# Side-chain changes in a minibinder against an OmpR/PhoB-type domain

The target was an OmpR/PhoB-type domain-containing protein from Nitrobacteraceae.

Target sequence: MSVDLLLPNEWAVRGAQRDVVAAFLDAPGGALSYPDLAALICPTAKPKSQIVIARRHVRELRAKLGHLGVAIHARWGEGYEMPAASREIIRDAIEKRLAA

Starting binder sequence: SVKKLIKKIKNLVDEFIDLVDDIIDYLKKNKDDDDDEHKKSLRKYLKKAKKLFKKFDKLRKILDKKNLNKLVVYVSNVMDYINDPRDILLMLID

Here is the predicted structure of the unmutated complex.
């Protein structure tokens, strides 16, 4: 995954988590499965580990971004969804950095 | 009020803990079962888990509309764990 996102530095979203944010922005409907997330973070992870790995990184992203009103919803049995309003918050922040 | 919403969260968390306890107790008593009644019971627990997930989802939406971001994060994190009994139950049904 190639990502050239200019996220605000104060968000502290770096490395694989920056790739995860970019993947949510690019995904149809903002939806990523557990294997989608595992492939970004640890592509050699076994299926049982994929859920644990995805959950950890989503929890960390919620901690870093939740105060901005950015949400990442658990989907029943399928993975995660970043709602459109949350994706727009992130896109607006990127746009402001590009315009600066 | 926020105090009432926190109480609702606590009640749903208690409901989740009770469900997990019920599933564990059932599996201890029926650990070698493989018949249709066993699988019907597992599907019943699966329906309860999905109903509980929907209750948390409703509460999360209320918290989100009220801009209670810390509580949104907390409830969202709890909802992740409801998939654990789902995954176990589906594995046992199959």

All structures and binding outcomes described here were computed, and none were measured.

## S76D

The predicted verdict on S76D was that it stabilized binding. In the binder's third helix, Ser76 had rested against the target's Arg62. Aspartate kept that contact and also reached the target's His73, packing against it and forming a hydrogen bond. A short, acidic side chain plausibly suited this site between an arginine and a histidine. Although binder Asn83 lost its hydrogen bond to target Tyr34, the mutant became the template for further changes.

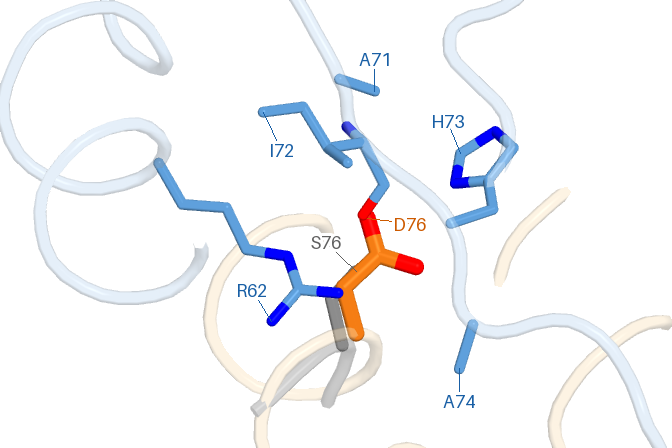
S76D, with the old side chain in gray, the new one in orange, and target residues including Arg62 and His73 in blue. Each close-up shows one of several predicted models, with close polar atoms joined by dashes; the text follows the consensus of the predictions, so the two can differ.

## D76L

D76L was evaluated next, and the prediction was strongly unfavorable. Leucine still lay against the target's Arg62 and His73 but could not form a hydrogen bond. Binder Arg60 also lost its bond to His73, and binder Leu46 and Ala49 left the target's Trp76. The return of the Asn83 bond to target Tyr34 did not compensate. The site appeared to need polar chemistry as well as filling, and aspartate stayed.

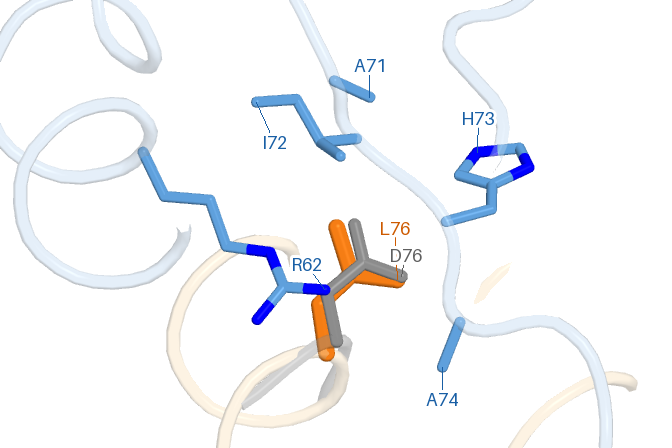
D76L near the target's Arg62 and His73.

## V73L and D84A

Introduced together, V73L and D84A were a large setback for predicted binding. In the third helix, leucine met the target's Arg62 as valine had. Alanine, however, gave up the salt bridge from Asp84 to target Arg55 and scarcely reached that residue, while binder Tyr81 also parted from it. Leaving Arg55 with less support was a plausible cause, though neither change was tested alone.

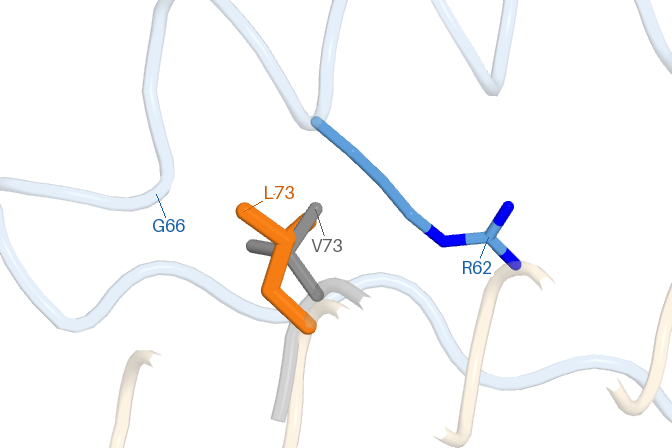
V73L beside the target's Arg62 and Gly66.

## A49V and V73E

With A49V and V73E under evaluation, the mutant was predicted to bind about as tightly as the template. Valine in the second helix leaned on the target's Trp76 just as alanine had. Glutamate at binder position 73 lay along target Arg62 without forming a salt bridge, so proximity to an arginine did not guarantee an acid a partner. The template was retained.

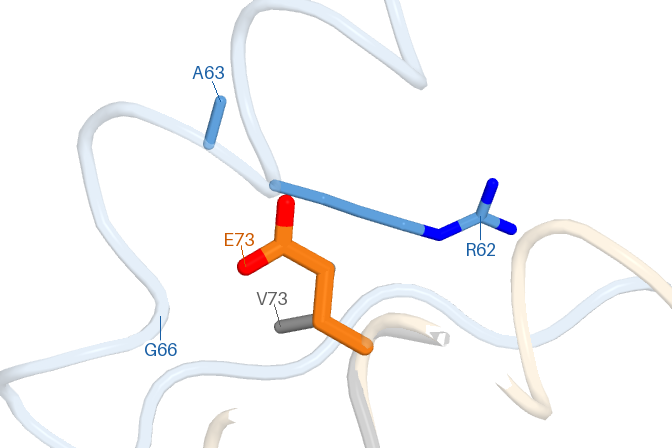
V73E with the target's Arg62, Ala63 and Gly66.

## A49Y, K50I, D76Y and R86L

With A49Y, K50I, D76Y and R86L, the binder ranked far below the template in predicted binding. Binder Ala49, Lys50 and Arg86 had all touched the target's Trp76, and Asp76 had bonded to target His73. The mutant could not be placed reliably on the target, so its new contacts were unknown. Added bulk and lost polar groups might both have contributed.

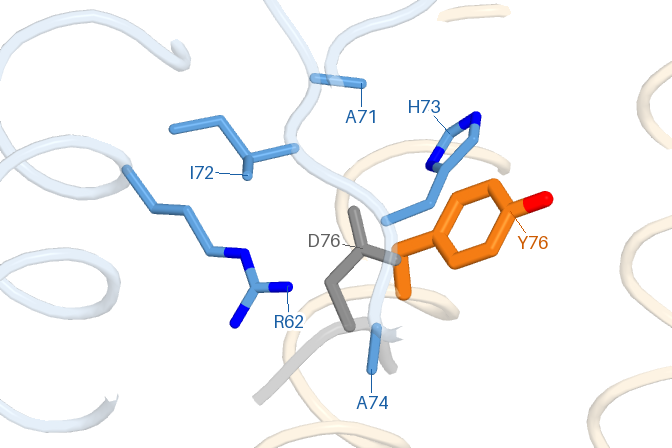
D76Y near the target's Arg62 and His73.

## D76Y and R86Y

The computed verdict on D76Y with R86Y was strongly destabilizing for binding. Again, no dependable binding arrangement emerged. The changes removed the carboxylate that engaged the target's His73 and the arginine that bonded to the backbone of target Gly77. Rigid aromatic rings may have been poor substitutes, but their separate effects could not be distinguished.

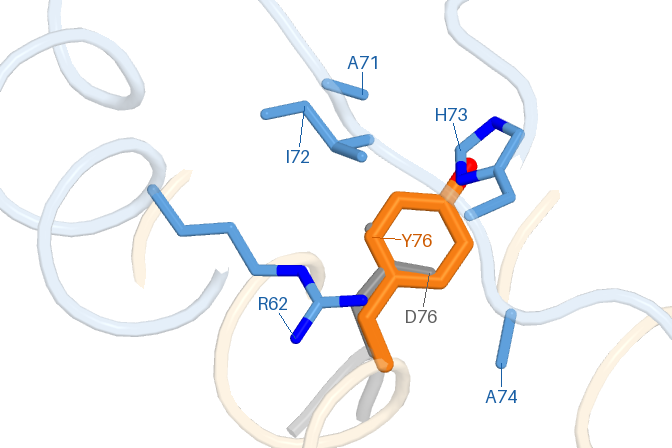
D76Y laid onto the earlier design's pose, near the target's Arg62 and His73.

## R60L

When R60L was evaluated for its effect on binding, the predicted call was neutral. Leucine in the second helix preserved arginine's packing against the target's His73 but dropped the hydrogen bond. Meanwhile, binder Asp76 gained a salt bridge to target Arg62, and Asn83 bonded to target Tyr34. These gains may have offset the loss, or the bond may have mattered little. The template kept Arg60.

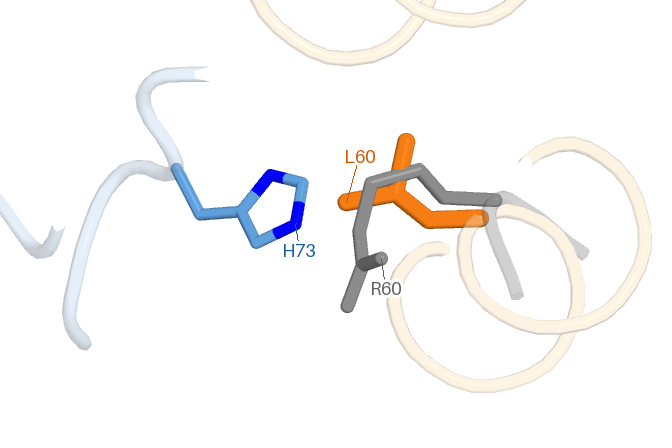
R60L beside the target's His73.

## R60Y and N83I

Brought into the template, R60Y and N83I were a severe setback for modelled binding, and the mutant's placement was uncertain. Binder Arg60 had engaged target His73, while Asn83 in the third helix had bonded to the backbone of the target's Arg75 and Gly77. Isoleucine's side chain could make no such bonds. Since position 60 had tolerated leucine, suspicion fell on N83I, although tyrosine's bulk remained another explanation.

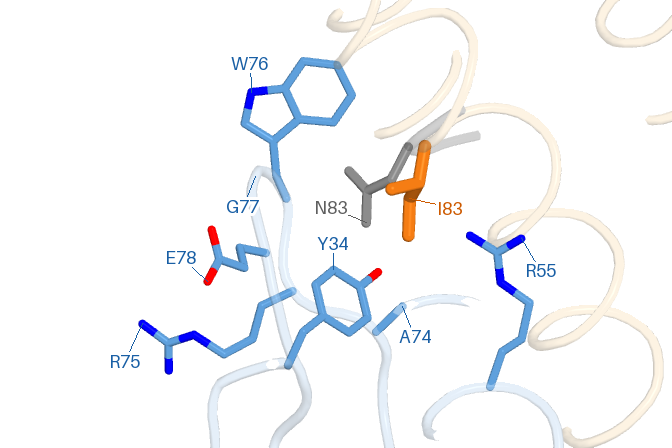
N83I laid onto the earlier design's pose, with target residues including Tyr34, Arg75 and Gly77.

## Y81H and R86L

Y81H and R86L gave what was predicted to be a much looser binder than the template. In the third helix, Tyr81 had packed against the target's Arg55, whereas histidine only grazed target Arg59. Leucine at position 86 kept contact with target Trp76 but lost both the packing and the backbone hydrogen bond at Gly77. Binder Asn83 also let go of the target's Arg75 backbone. The pair seemed to loosen this end of the helix.

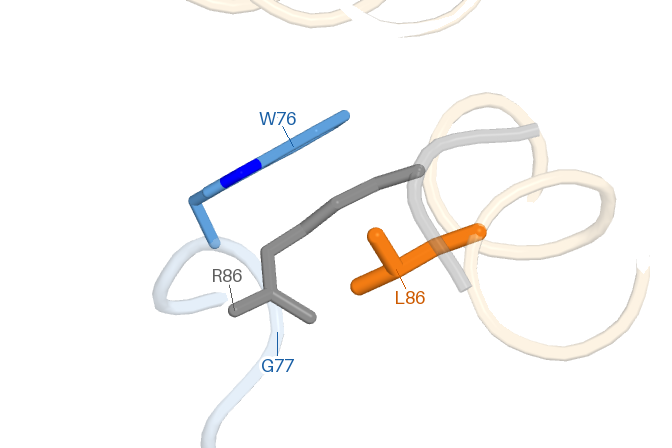
R86L beside the target's Trp76 and Gly77.

## F53W, D76Y, Y81W and R86Q

Carrying F53W, D76Y, Y81W and R86Q, the binder fell far below the template in the predictions. Phe53 in the second helix had lain across the target's Ala74, Arg75 and Trp76, and the other changes disturbed contacts with target His73, Arg55 and Gly77. No trustworthy complex resulted. Larger rings may have crowded the interface. Every mutant containing D76Y had fared badly, but each had also changed binder Arg86.

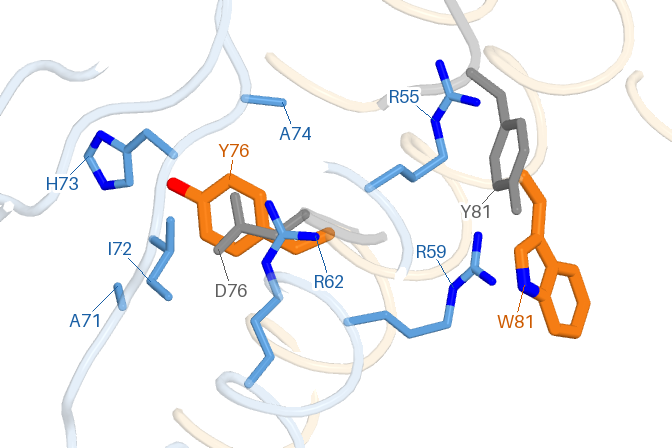
D76Y and Y81W with target residues including Arg55, Arg59, Arg62 and His73.

## D64E and N69H

For D64E with N69H, the predicted verdict was stabilizing. Asp64 in the second helix had made no consistent target contact, but glutamate, longer by a methylene group, formed a hydrogen bond to the target's His73. In the third helix, Asn69 had only brushed the target from Gly66 to Gly69, whereas histidine settled against that Gly69. Either improvement in reach could have helped, and both changes entered the template.

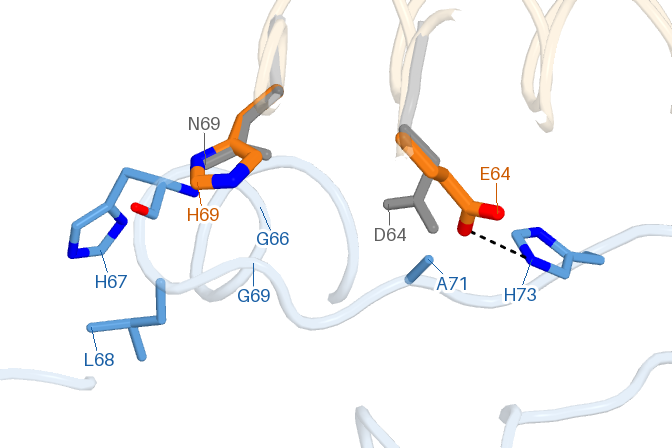
N69H and D64E with target residues including Gly69 and His73.

## E64R and D76K

E64R and D76K were assessed together, and the computed call was strongly unfavorable. Both replaced an acid that bonded to the target's His73 with a long, positive side chain. The mutant had no reliable bound position. Repulsion was a reasonable inference, particularly for a lysine placed beside target Arg62, and both acids were kept.

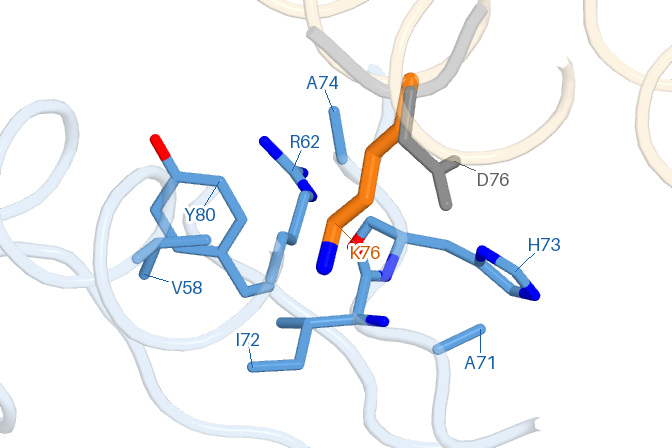
D76K laid onto the earlier design's pose, with target residues including Arg62, His73 and Tyr80.

## F16G

Introduced alone, F16G was a setback for predicted binding. Neither phenylalanine nor glycine at this position in the first helix made lasting contact with the target, and binder Asp80 even gained a hydrogen bond to target Tyr80. The contacts therefore did not explain the decline. Replacing a large hydrophobic residue with flexible glycine may have weakened the binder's own fold.

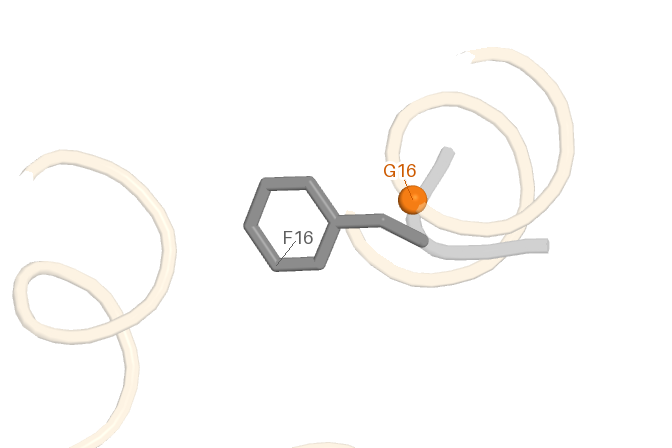
F16G, with no target residue close enough to be drawn.

## D84T and P85V

With D84T and P85V, the resulting mutant was expected to bind more tightly than the template. Threonine exchanged aspartate's salt bridge to the target's Arg55 for a hydrogen bond, and binder Asp87 took up a salt bridge with that arginine. Binder Asp80 and Tyr81 withdrew from Arg55, while Asp80 bonded to target Tyr80.

Position 85 had no persistent target contact before or after, but removing proline may have let the third helix adjust. Unlike the earlier alanine, threonine still offered Arg55 a polar partner. The credit could not be divided, and both changes were carried forward.

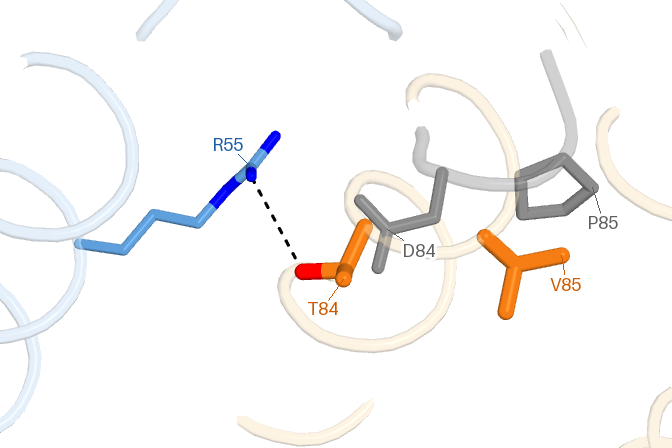
D84T and P85V with the target's Arg55.

## V73W and N77D

With V73W and N77D, the binder was predicted to rank far below the template. Tryptophan extended the contact at target Arg62 to Ala63. Aspartate formed a salt bridge with target Arg59 but abandoned asparagine's hydrogen bond to Arg62. The lost bond or the bulky ring may have outweighed these additions, although the contacts alone did not settle the matter.

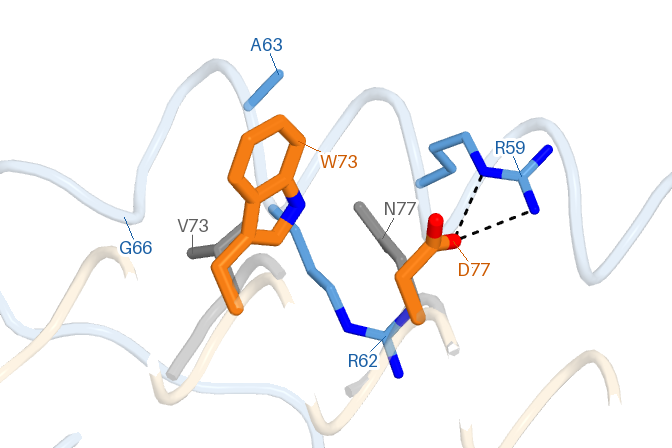
V73W and N77D with the target's Arg59, Arg62, Ala63 and Gly66.

## D33S, R60L, M79Q and Y81D

The modelled verdict on D33S, R60L, M79Q and Y81D was stabilizing for binding. Tyr81 had by now only skimmed the target's Arg59, and aspartate turned that approach into a salt bridge. Leu60 again kept the packing on target His73 without the hydrogen bond, and binder Asp76 again gained a salt bridge to target Arg62.

Position 33, in a binder loop, remained without regular target contact, and Gln79 touched target Ala74 as lightly as methionine had. Because R60L alone had been neutral in an earlier template, Y81D was an attractive but unproven explanation. All four changes joined the template.

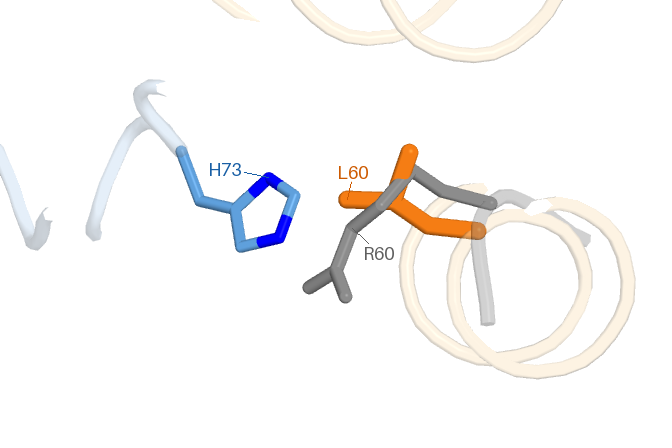
R60L against the target's His73.

## F16G and E37A

F16G was evaluated with E37A, and the prediction was strongly unfavorable. Neither position, in the first and second helices respectively, engaged the target consistently before or after. Binder Asn83 gained contacts with target Tyr34 and Trp76, so the interface offered no clear explanation. Damage to the binder's fold was again plausible, and the template was left unchanged.

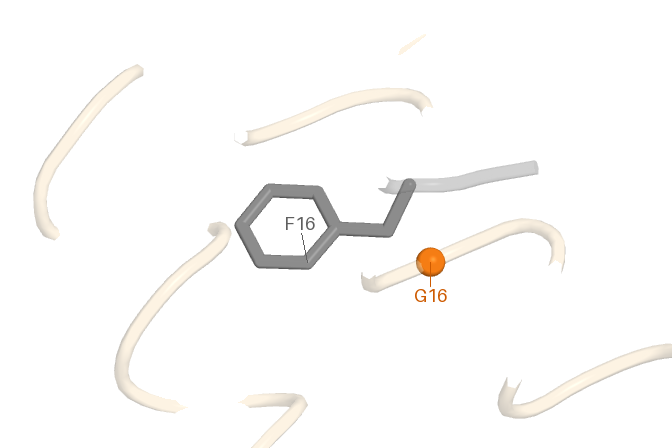
F16G, with no target residue near enough to be shown.

## What the predictions favored

The best design combined D33S, R60L, D64E, N69H, S76D, M79Q, Y81D, D84T and P85V. It ranked far above the starting binder in predicted binding, with a confidently modelled interface.

Final binder sequence: SVKKLIKKIKNLVDEFIDLVDDIIDYLKKNKDSDDDEHKKSLRKYLKKAKKLFKKFDKLLKILEKKNLHKLVVYVDNVQDDINTVRDILLMLID

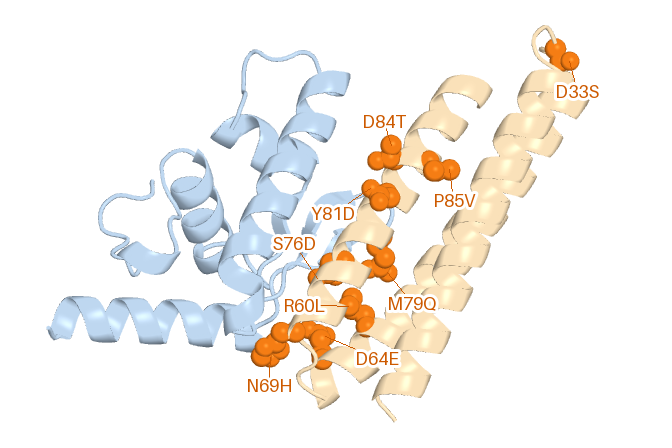
The whole final complex, with the target in pale blue, the binder in pale orange, and side chains that differ from the start as orange spheres.

The predictions favored an acidic, polar third helix facing the target's arginines. Binder Asp76, Asn77 and Asp80 engaged Arg62, Asp81 paired with Arg59, and Thr84 and Asp87 held Arg55. The clearest single preference was for aspartate at binder position 76, which also bonded to the target's His73. That histidine received further support from binder Glu64 and Leu60.

Around the target's Trp76, the favored design packed Leu46, Ala49, Lys50, Phe53 and Arg86, with Asn83 bonding to the nearby target backbone. Binder His69 rested on the target's Gly69, and Val73 on Arg62.

The predictions argued against leucine at binder position 76 and glycine at position 16, even though the latter lay outside the interface. Less certainly, because the changes came in combinations, they discouraged large rings at binder positions 73 and 76, positive charges at 64 and 76, replacing Asn83 or Arg86, and leaving position 84 without a polar group for the target's Arg55.